# A minibinder against a ribonuclease P protein

A phenylalanine on a helix near the target's N terminus sat amid the side chains of this binder's sheet. The target was the protein component of ribonuclease P from Gammaproteobacteria. Nothing was measured in a lab: all structures and outcomes were computed.

Target sequence: MLTPKNFSFVFDKAIPAVSNHITILARHNELETARLGITVPKKKVKNATDRNTIKRIIRESFRLRRHQLPNVDIIVIAKQGIGQLDNQEMVVQLEKLWRKLTNRCNQSAS

Starting binder, 86 residues: DEEEYVEELERKYRKEAENVARKYLVEEVGLKDDKKWKFKVGAFPDPDNESIGFAITVAVPSPKGPRRFYLVLKKGKLPVDVYFEV

Computed backbone of the complex, before any changes:
């Protein structure tokens, strides 16, 4: 789980992967693994149970992909409309975003 | 050079992005405006939308240390896409 200092670190020089309902920002870290931070703003998803479900889906998707990701600190940001996606639609969007992120991070690392 | 281009856009739009973020935090979030707020603005390419976005960190002083707000703005009129506090 990322700390507040890590959010600023990523925000200062981010590599993005964006969909209509999810923005992912990442920055290369000095560790041997990827790290995840998640924000699901109350203004975007009012119901607390729905926010927890969204966070759980994102964490599980990250867990299954983690070994294929570069060594980056990652912030996943839920946007307007994400609460209307069913779970499978969200998983599909996340899988596409992890691939885009990996490609862009590998390009910037060179 | 994409990095140089992004840095030029950040310089060009930095003040406007700060003004948009400040206005949003005052009007939509309800903070009291203060000249002591600290801003960091990073521009990033958004090739999925063939555009540029702005990532803004705002440090707002408080008795327990700075409160940090994070905003993502889209190119154009810089509408706020998302904000959060950590």
């Amino acid at each position: 789980m990322l700390t507040p200092k890590n959010f600023s670190f990523v925000f200062d020089k981010a590599i993005p992967a964006v969909s209509n309902h999810i923005t992912i920002l990442a920055r290369h870290n000095e560790l041997e693994t990827a790290r995840l931070g998640i924000t699901v703003p109350k203004k975007k998803v009012k119901n607390a149970t729905d926010r927890n479900t969204i966070k759980r889906i994102i964490r599980e998707s990250f867990r299954l992909r983690r070994h294929q990701l570069p060594n980056v600190d990652i912030i996943v940001i839920a946007k307007q409309g994400i609460g209307q996606l069913d779970n499978q639609e969200m998983v599909v969007q996340l899988e596409k975003l992890w691939r885009k992120l990996t490609n862009r991070c590998n390009q910037s690392a060179s | 050079d994409e990095e140089e281009y992004v840095e030029e856009l950040e310089r060009k739009y930095r003040k406007e992005a700060e003004n948009v973020a400040r206005k949003y935090l005052v009007e939509e979030v309800g903070l009291k405006d203060d000249k002591k707020w600290k801003f960091k603005v990073g521009a990033f390419p958004d090739p999925d939308n063939e555009s540029i976005g702005f990532a803004i960190t705002v440090a707002v002083p408080s008795p327990k240390g700075p409160r940090r707000f994070y905003l993502v703005l889209k190119k154009g009129k810089l509408p706020v896409d998302v904000y959060f506090e950590v």

That phenylalanine was target F11, which met binder A55, Y70, V72 and F84. Each candidate was made from the best design so far, called the parent, and compared with it.

## T to E at position 57

Binder T57, on strand 2, grazed target S8, F11 and D12. With this mutation applied, predicted binding was reduced, and the parent stayed. E57 hydrogen-bonded to target S8, but among other shifts, binder K40 lost its salt bridge to target D12. A carboxylate so near D12 probably repelled it.

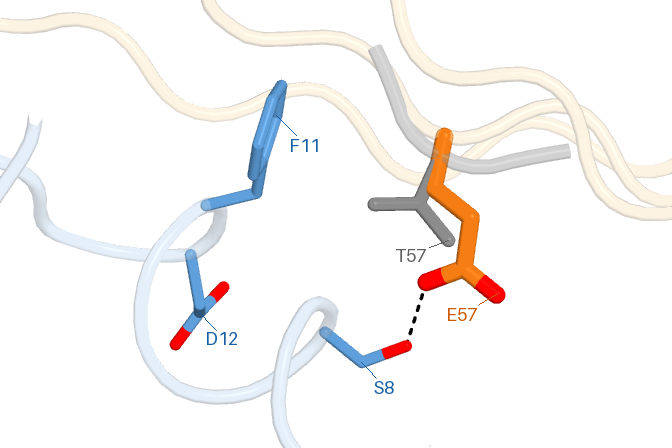
T to E at position 57, with the old side chain gray, the new one orange, and target S8, F11 and D12 blue. These views use one predicted model apiece and draw its polar contacts as dashes; the text goes by what most predictions agree on, which may be fewer bonds.

## Y to L at position 70

Binder Y70, on strand 3, lay against target F7, S8 and F11 and hydrogen-bonded to S8 and the backbone of P4. Were leucine adopted, the target was expected to be held more weakly, so Y70 remained. The candidate could not be placed reliably. Leucine lacks both ring and hydroxyl, and either loss may have mattered.

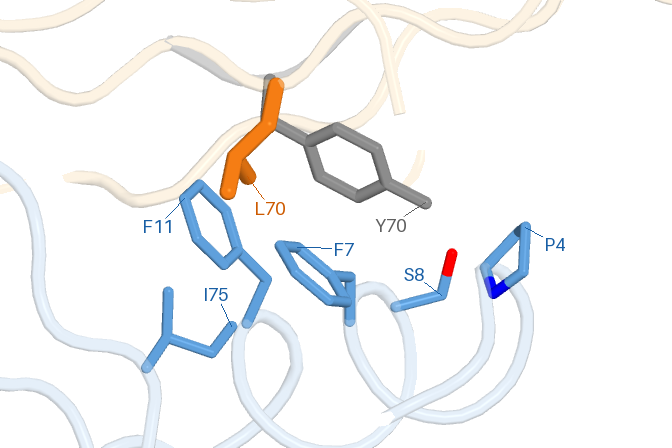
Y to L at position 70, overlaid on the parent's pose, with target P4, F7, S8 and F11.

## A to V at position 55

Binder A55, on strand 2, rested its methyl group on target F11. Valine here yielded a far looser predicted binder and was dropped. No dependable arrangement of the complex emerged. The space against F11 was probably too shallow for a branched side chain.

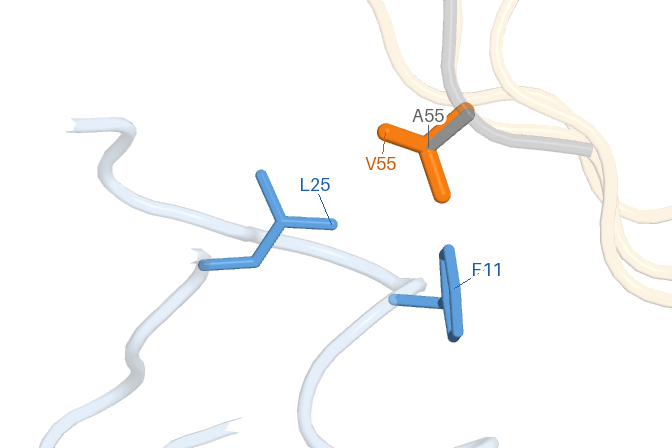
A to V at position 55, with target F11 and L25.

## D to Y at position 81

Binder D81, on strand 4, formed a salt bridge with target K79. With tyrosine in place, computed binding fell sharply, and D81 was retained. The binding mode became uncertain, perhaps because the charge facing the lysine was gone or because the ring did not fit.

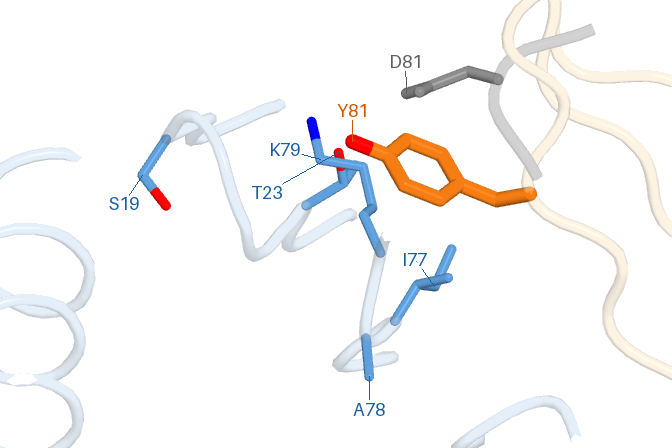
D to Y at position 81, overlaid on the parent's pose, with target T23, I77 and K79.

## F to Y at position 44 and D to E at position 46

On binder strand 1, F44 covered target P16 and L25, while D46 brushed target V18. Were both mutations adopted, the predicted hold would be weaker, so neither was kept. The new contacts could not be read with confidence. A hydroxyl may have suited the nonpolar patch poorly, but the longer acid could equally have been responsible.

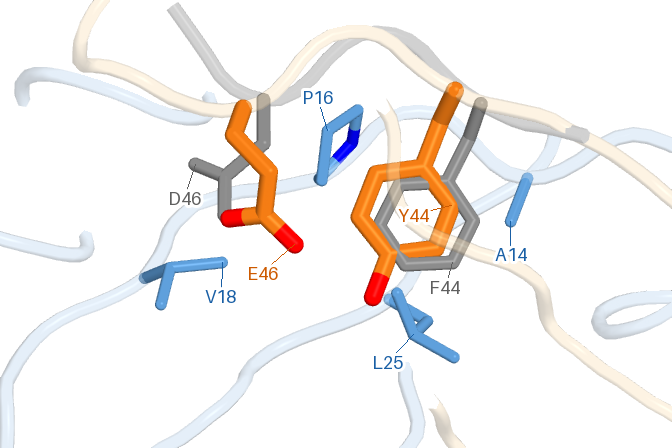
F to Y at position 44 and D to E at position 46, with target P16, V18 and L25.

## E to D at position 3 and D to Q at position 81

Binder E3, on helix 1, formed a salt bridge with target K13, as binder D81 did with target K79. The pair yielded a much looser binder in prediction and was discarded. No trustworthy pose was found. Glutamine removes a charge and aspartate shortens an acid's reach, so either bridge could have suffered.

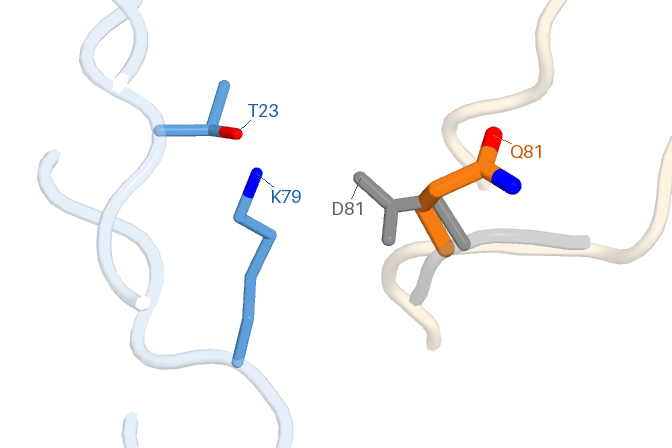
D to Q at position 81, overlaid on the parent's pose, with target T23 and K79.

## F to Y at position 84

Binder F84, on strand 4, nestled among target F7, F11, T39 and I77. With tyrosine substituted, modelled binding was greatly reduced, and the parent stood. The candidate had no clear placement. This largely nonpolar pocket probably offered the added hydroxyl neither room nor a good hydrogen-bond partner.

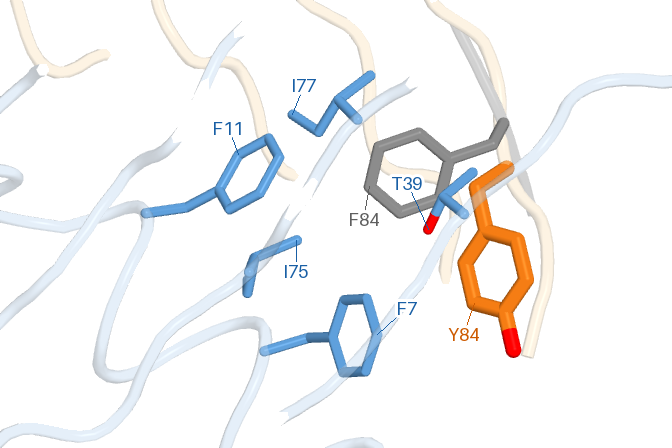
F to Y at position 84, with target F7, F11, T39 and I77.

## E to W at position 28

Binder E28, on helix 1, only just reached target K43. Were tryptophan adopted, the target was predicted to be held far more weakly, so E28 stayed. The complex was too uncertain for contacts to explain the drop. The acid may have attracted this lysine-rich target loop from a distance.

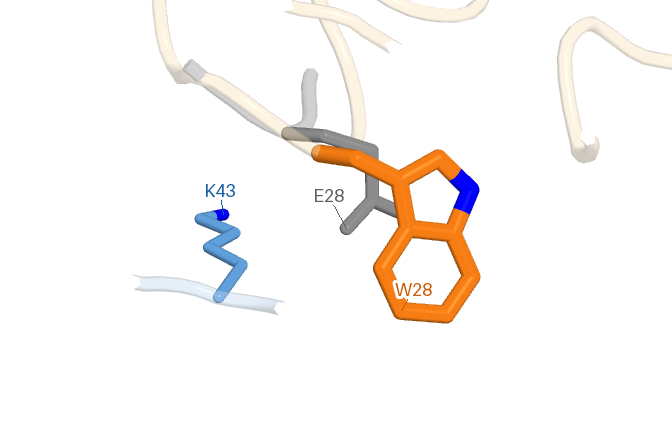
E to W at position 28, with target K43.

## P to Y at position 45

Binder P45, on strand 1, made glancing contact with target P16. Tyrosine here yielded a far tighter predicted binder, which became the parent. Y45 itself still only skimmed P16, but binder D46 gained salt bridges to target K100 and R104, and binder V82 settled against target K44. The benefit was probably indirect: proline restricts the backbone and lacks an amide hydrogen, so replacing it may have let the strand sit better.

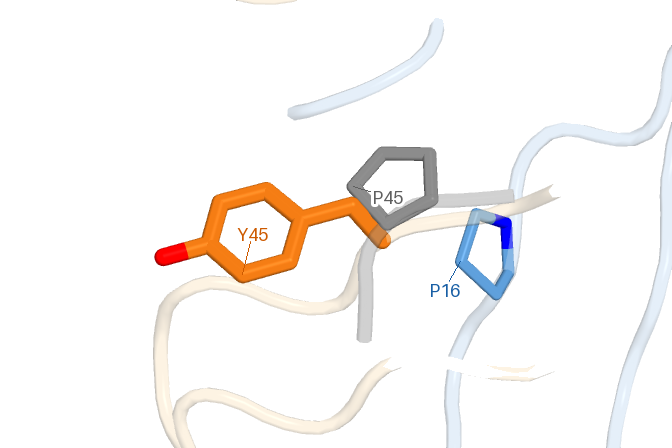
P to Y at position 45, with target P16.

## T to E at position 57, on the Y45 parent

Binder T57 still lightly touched target S8, F11 and D12. With glutamate applied, predicted binding was much reduced, and T57 was kept. E57 pressed against target S8 and hydrogen-bonded to it, but the salt bridges from binder K40 to target D12 and from binder D46 to target K100 and R104 disappeared. Repulsion near D12 was again plausible.

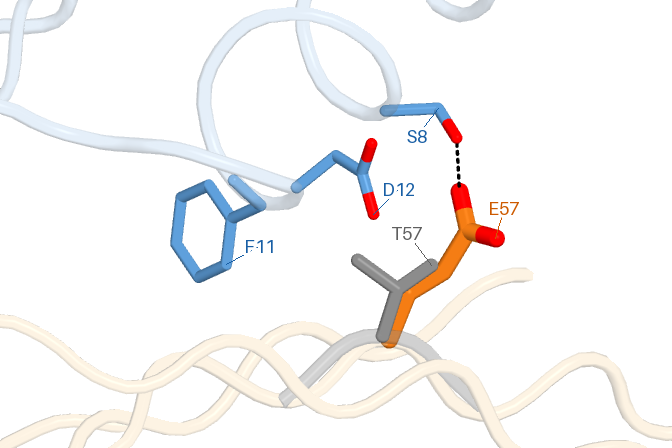
T to E at position 57, with target S8, F11 and D12.

## K to R at position 40 and V to I at position 82

Binder K40, on strand 1, paired with target D12, and binder V82, on strand 4, leaned on target K44 and I77. Adopting both mutations was predicted to tighten the hold, and this candidate became the parent.

R40 kept the bridge to D12, while the larger I82 met target T23, I77 and K79. Binder F44 gained contact with target A14, and binder D46 and D48 with target V18, although D46 lost its salt bridges and binder D81 lost a backbone hydrogen bond to target K44. Fuller nonpolar packing or arginine's broader charged group may have helped, but neither mutation was tried alone.

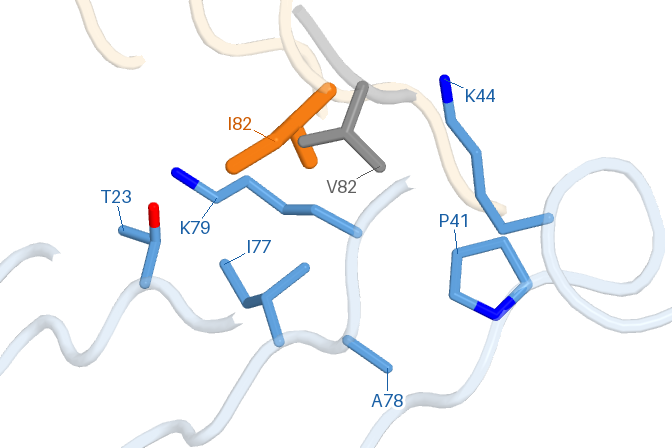
V to I at position 82, with target T23, K44, I77 and K79.

## T to E at position 57, on the R40 and I82 parent

Binder T57 now grazed only target S8 and F11. Glutamate, applied to this parent, yielded a far looser computed binder and was rejected. E57 again touched and hydrogen-bonded to target S8, while binder F44 left target A14. The bridge to target D12 survived this time, so its loss could not be the whole explanation. An acid beside target F11 and D12 was probably unfavorable in itself.

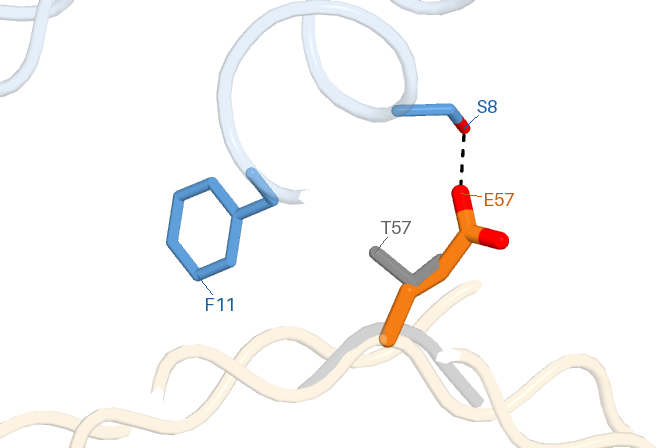
T to E at position 57, with target S8 and F11.

## D to E at position 81

In this parent, binder D81 made only marginal contact with target K44 and K79. With glutamate applied, predicted binding was roughly maintained, and the parent was unchanged. E81 formed a salt bridge to K79, while binder Y70 lost its hydrogen bond to target S8. Set beside the tyrosine and glutamine candidates, this suggested that negative charge mattered more here than exact length.

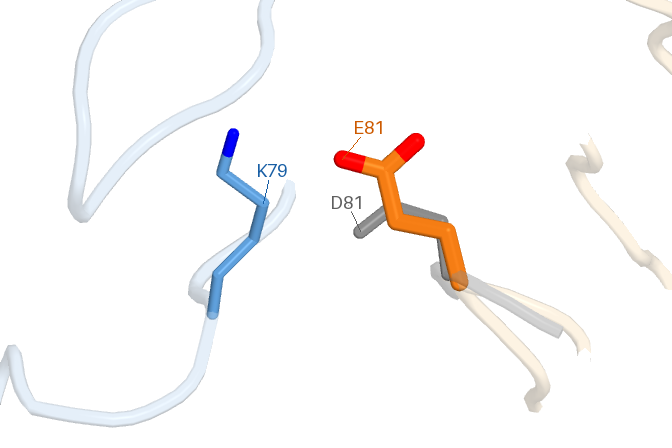
D to E at position 81, with target K79.

## R to F at position 68

Binder R68, on strand 3, brushed target S8. Were phenylalanine adopted, the target was expected to be held about as tightly, so R68 stayed. F68 found no lasting partner, and target S8 gained contact with binder T57 while losing its hydrogen bond with binder Y70. Position 68 appeared to be peripheral.

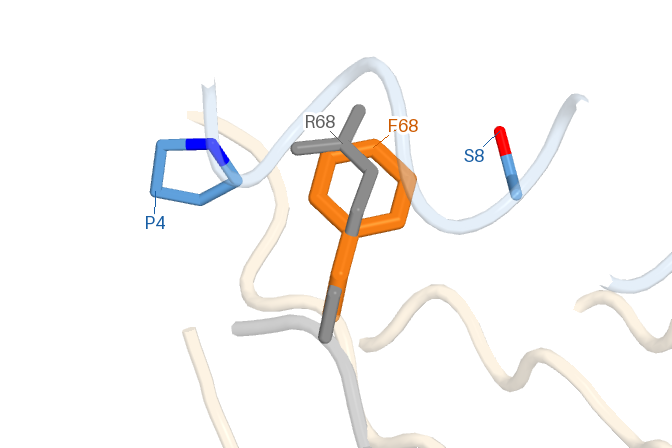
R to F at position 68, with target P4 and S8.

## R to Y at position 40 and F to Y at position 84

Binder R40 bridged to target D12, and binder F84 occupied the pocket of target F7, F11, T39 and I77. Together the mutations yielded a far looser predicted binder and were dropped. The pose was unresolved. Tyrosine at 84 had been damaging alone on an earlier parent, so any extra cost of losing the arginine could not be separated.

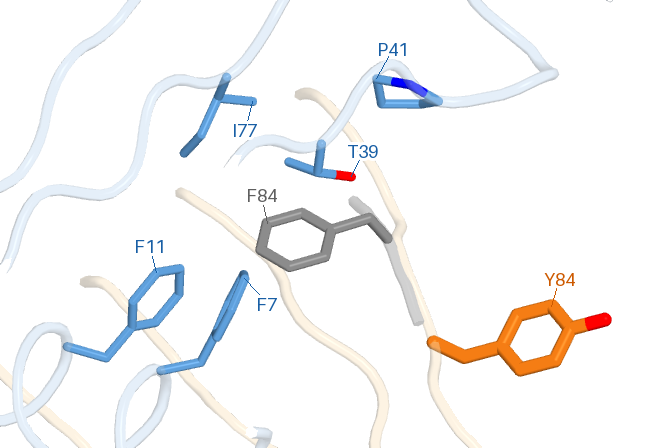
F to Y at position 84, overlaid on the parent's pose, with target F7, F11, T39 and I77.

## F to Y at position 84, on the R40 and I82 parent

This candidate changed only binder F84, seated among target F7, F11, T39 and I77. With tyrosine applied, computed binding dropped steeply, and F84 remained. The binder shifted, leaving Y84 without a stable target contact. Binder Y83 met target F7 instead, and binder D48 came away from target V18. This supported the inference that the pocket could not accommodate the hydroxyl.

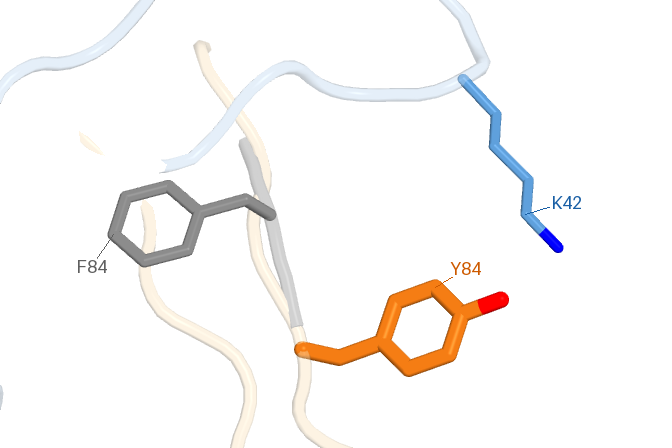
F to Y at position 84, with the parent overlaid on the candidate's pose and target K42 drawn.

## G to S at position 42

Binder G42, on strand 1, scarcely touched target F11 and D12. Adopting serine was predicted to strengthen the hold, and the candidate became the parent. S42 lay against target D12 and hydrogen-bonded to its backbone. A small polar side chain apparently filled a gap left by glycine, outweighing the loss of binder E3's bridge to target K13 and binder F44's contacts with target A14 and L25.

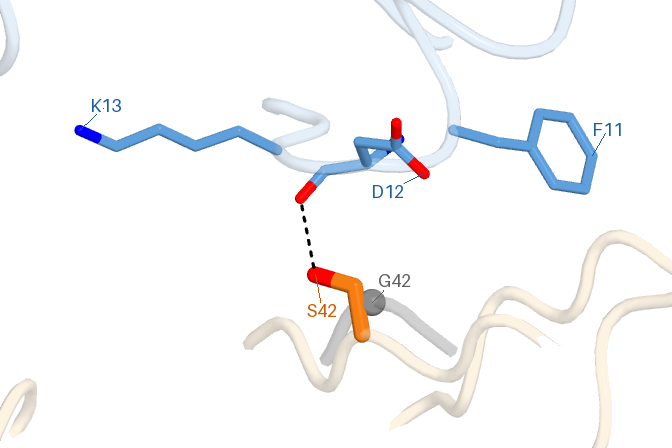
G to S at position 42, with target F11, D12 and K13.

## F to L at position 84

Binder F84 still contacted target F7, F11, T39 and I77. Leucine here yielded a much looser modelled binder and was not kept. L84 reached F7, T39 and I77 but no longer F11. Nonpolar character alone seemed insufficient: leucine probably underfilled the pocket, whereas tyrosine was too long or too polar.

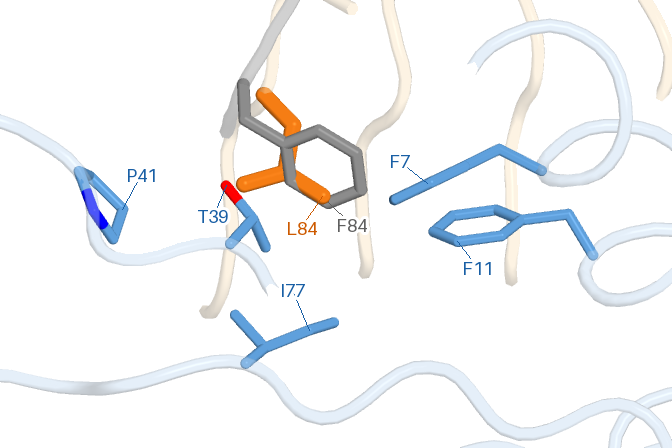
F to L at position 84, with target F7, F11, T39 and I77.

## The final design and what the target wants

The best design carried P to Y at position 45, K to R at position 40, V to I at position 82 and G to S at position 42. Its interface was modelled with confidence, and its predicted binding was far better than the starting binder's.

Final sequence: DEEEYVEELERKYRKEAENVARKYLVEEVGLKDDKKWKFRVSAFYDPDNESIGFAITVAVPSPKGPRRFYLVLKKGKLPVDIYFEV

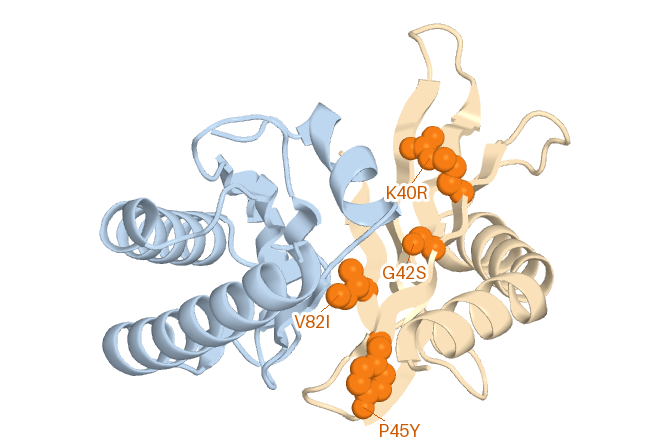
The whole final complex, with the target pale blue, the binder pale orange and the side chains that differ from the start as orange spheres.

The predictions favored a closely fitted nonpolar core around target F7 and F11. On the binder, that meant phenylalanine at 84, tyrosine at 70 and a small alanine at 55, accompanied by V72 and V86. Binder I82 extended the packing to target T23 and I77, and binder F44 covered target P16. Tyrosine was strongly preferred to proline at binder position 45, despite little direct contact.

Around the core, the favored design matched the target's polar groups. Binder R40 and S42 engaged target D12 through a positive charge and a small hydrogen-bonding side chain, and binder D48 paired with target K100 and R104. Either acid served at binder position 81, near target K79.

On the binder, the predictions argued against glutamate at 57, valine at 55, leucine at 70, tryptophan at 28 and, probably, removing the charge at 81. Position 84 was especially strict, with both tyrosine and leucine carrying a large predicted cost.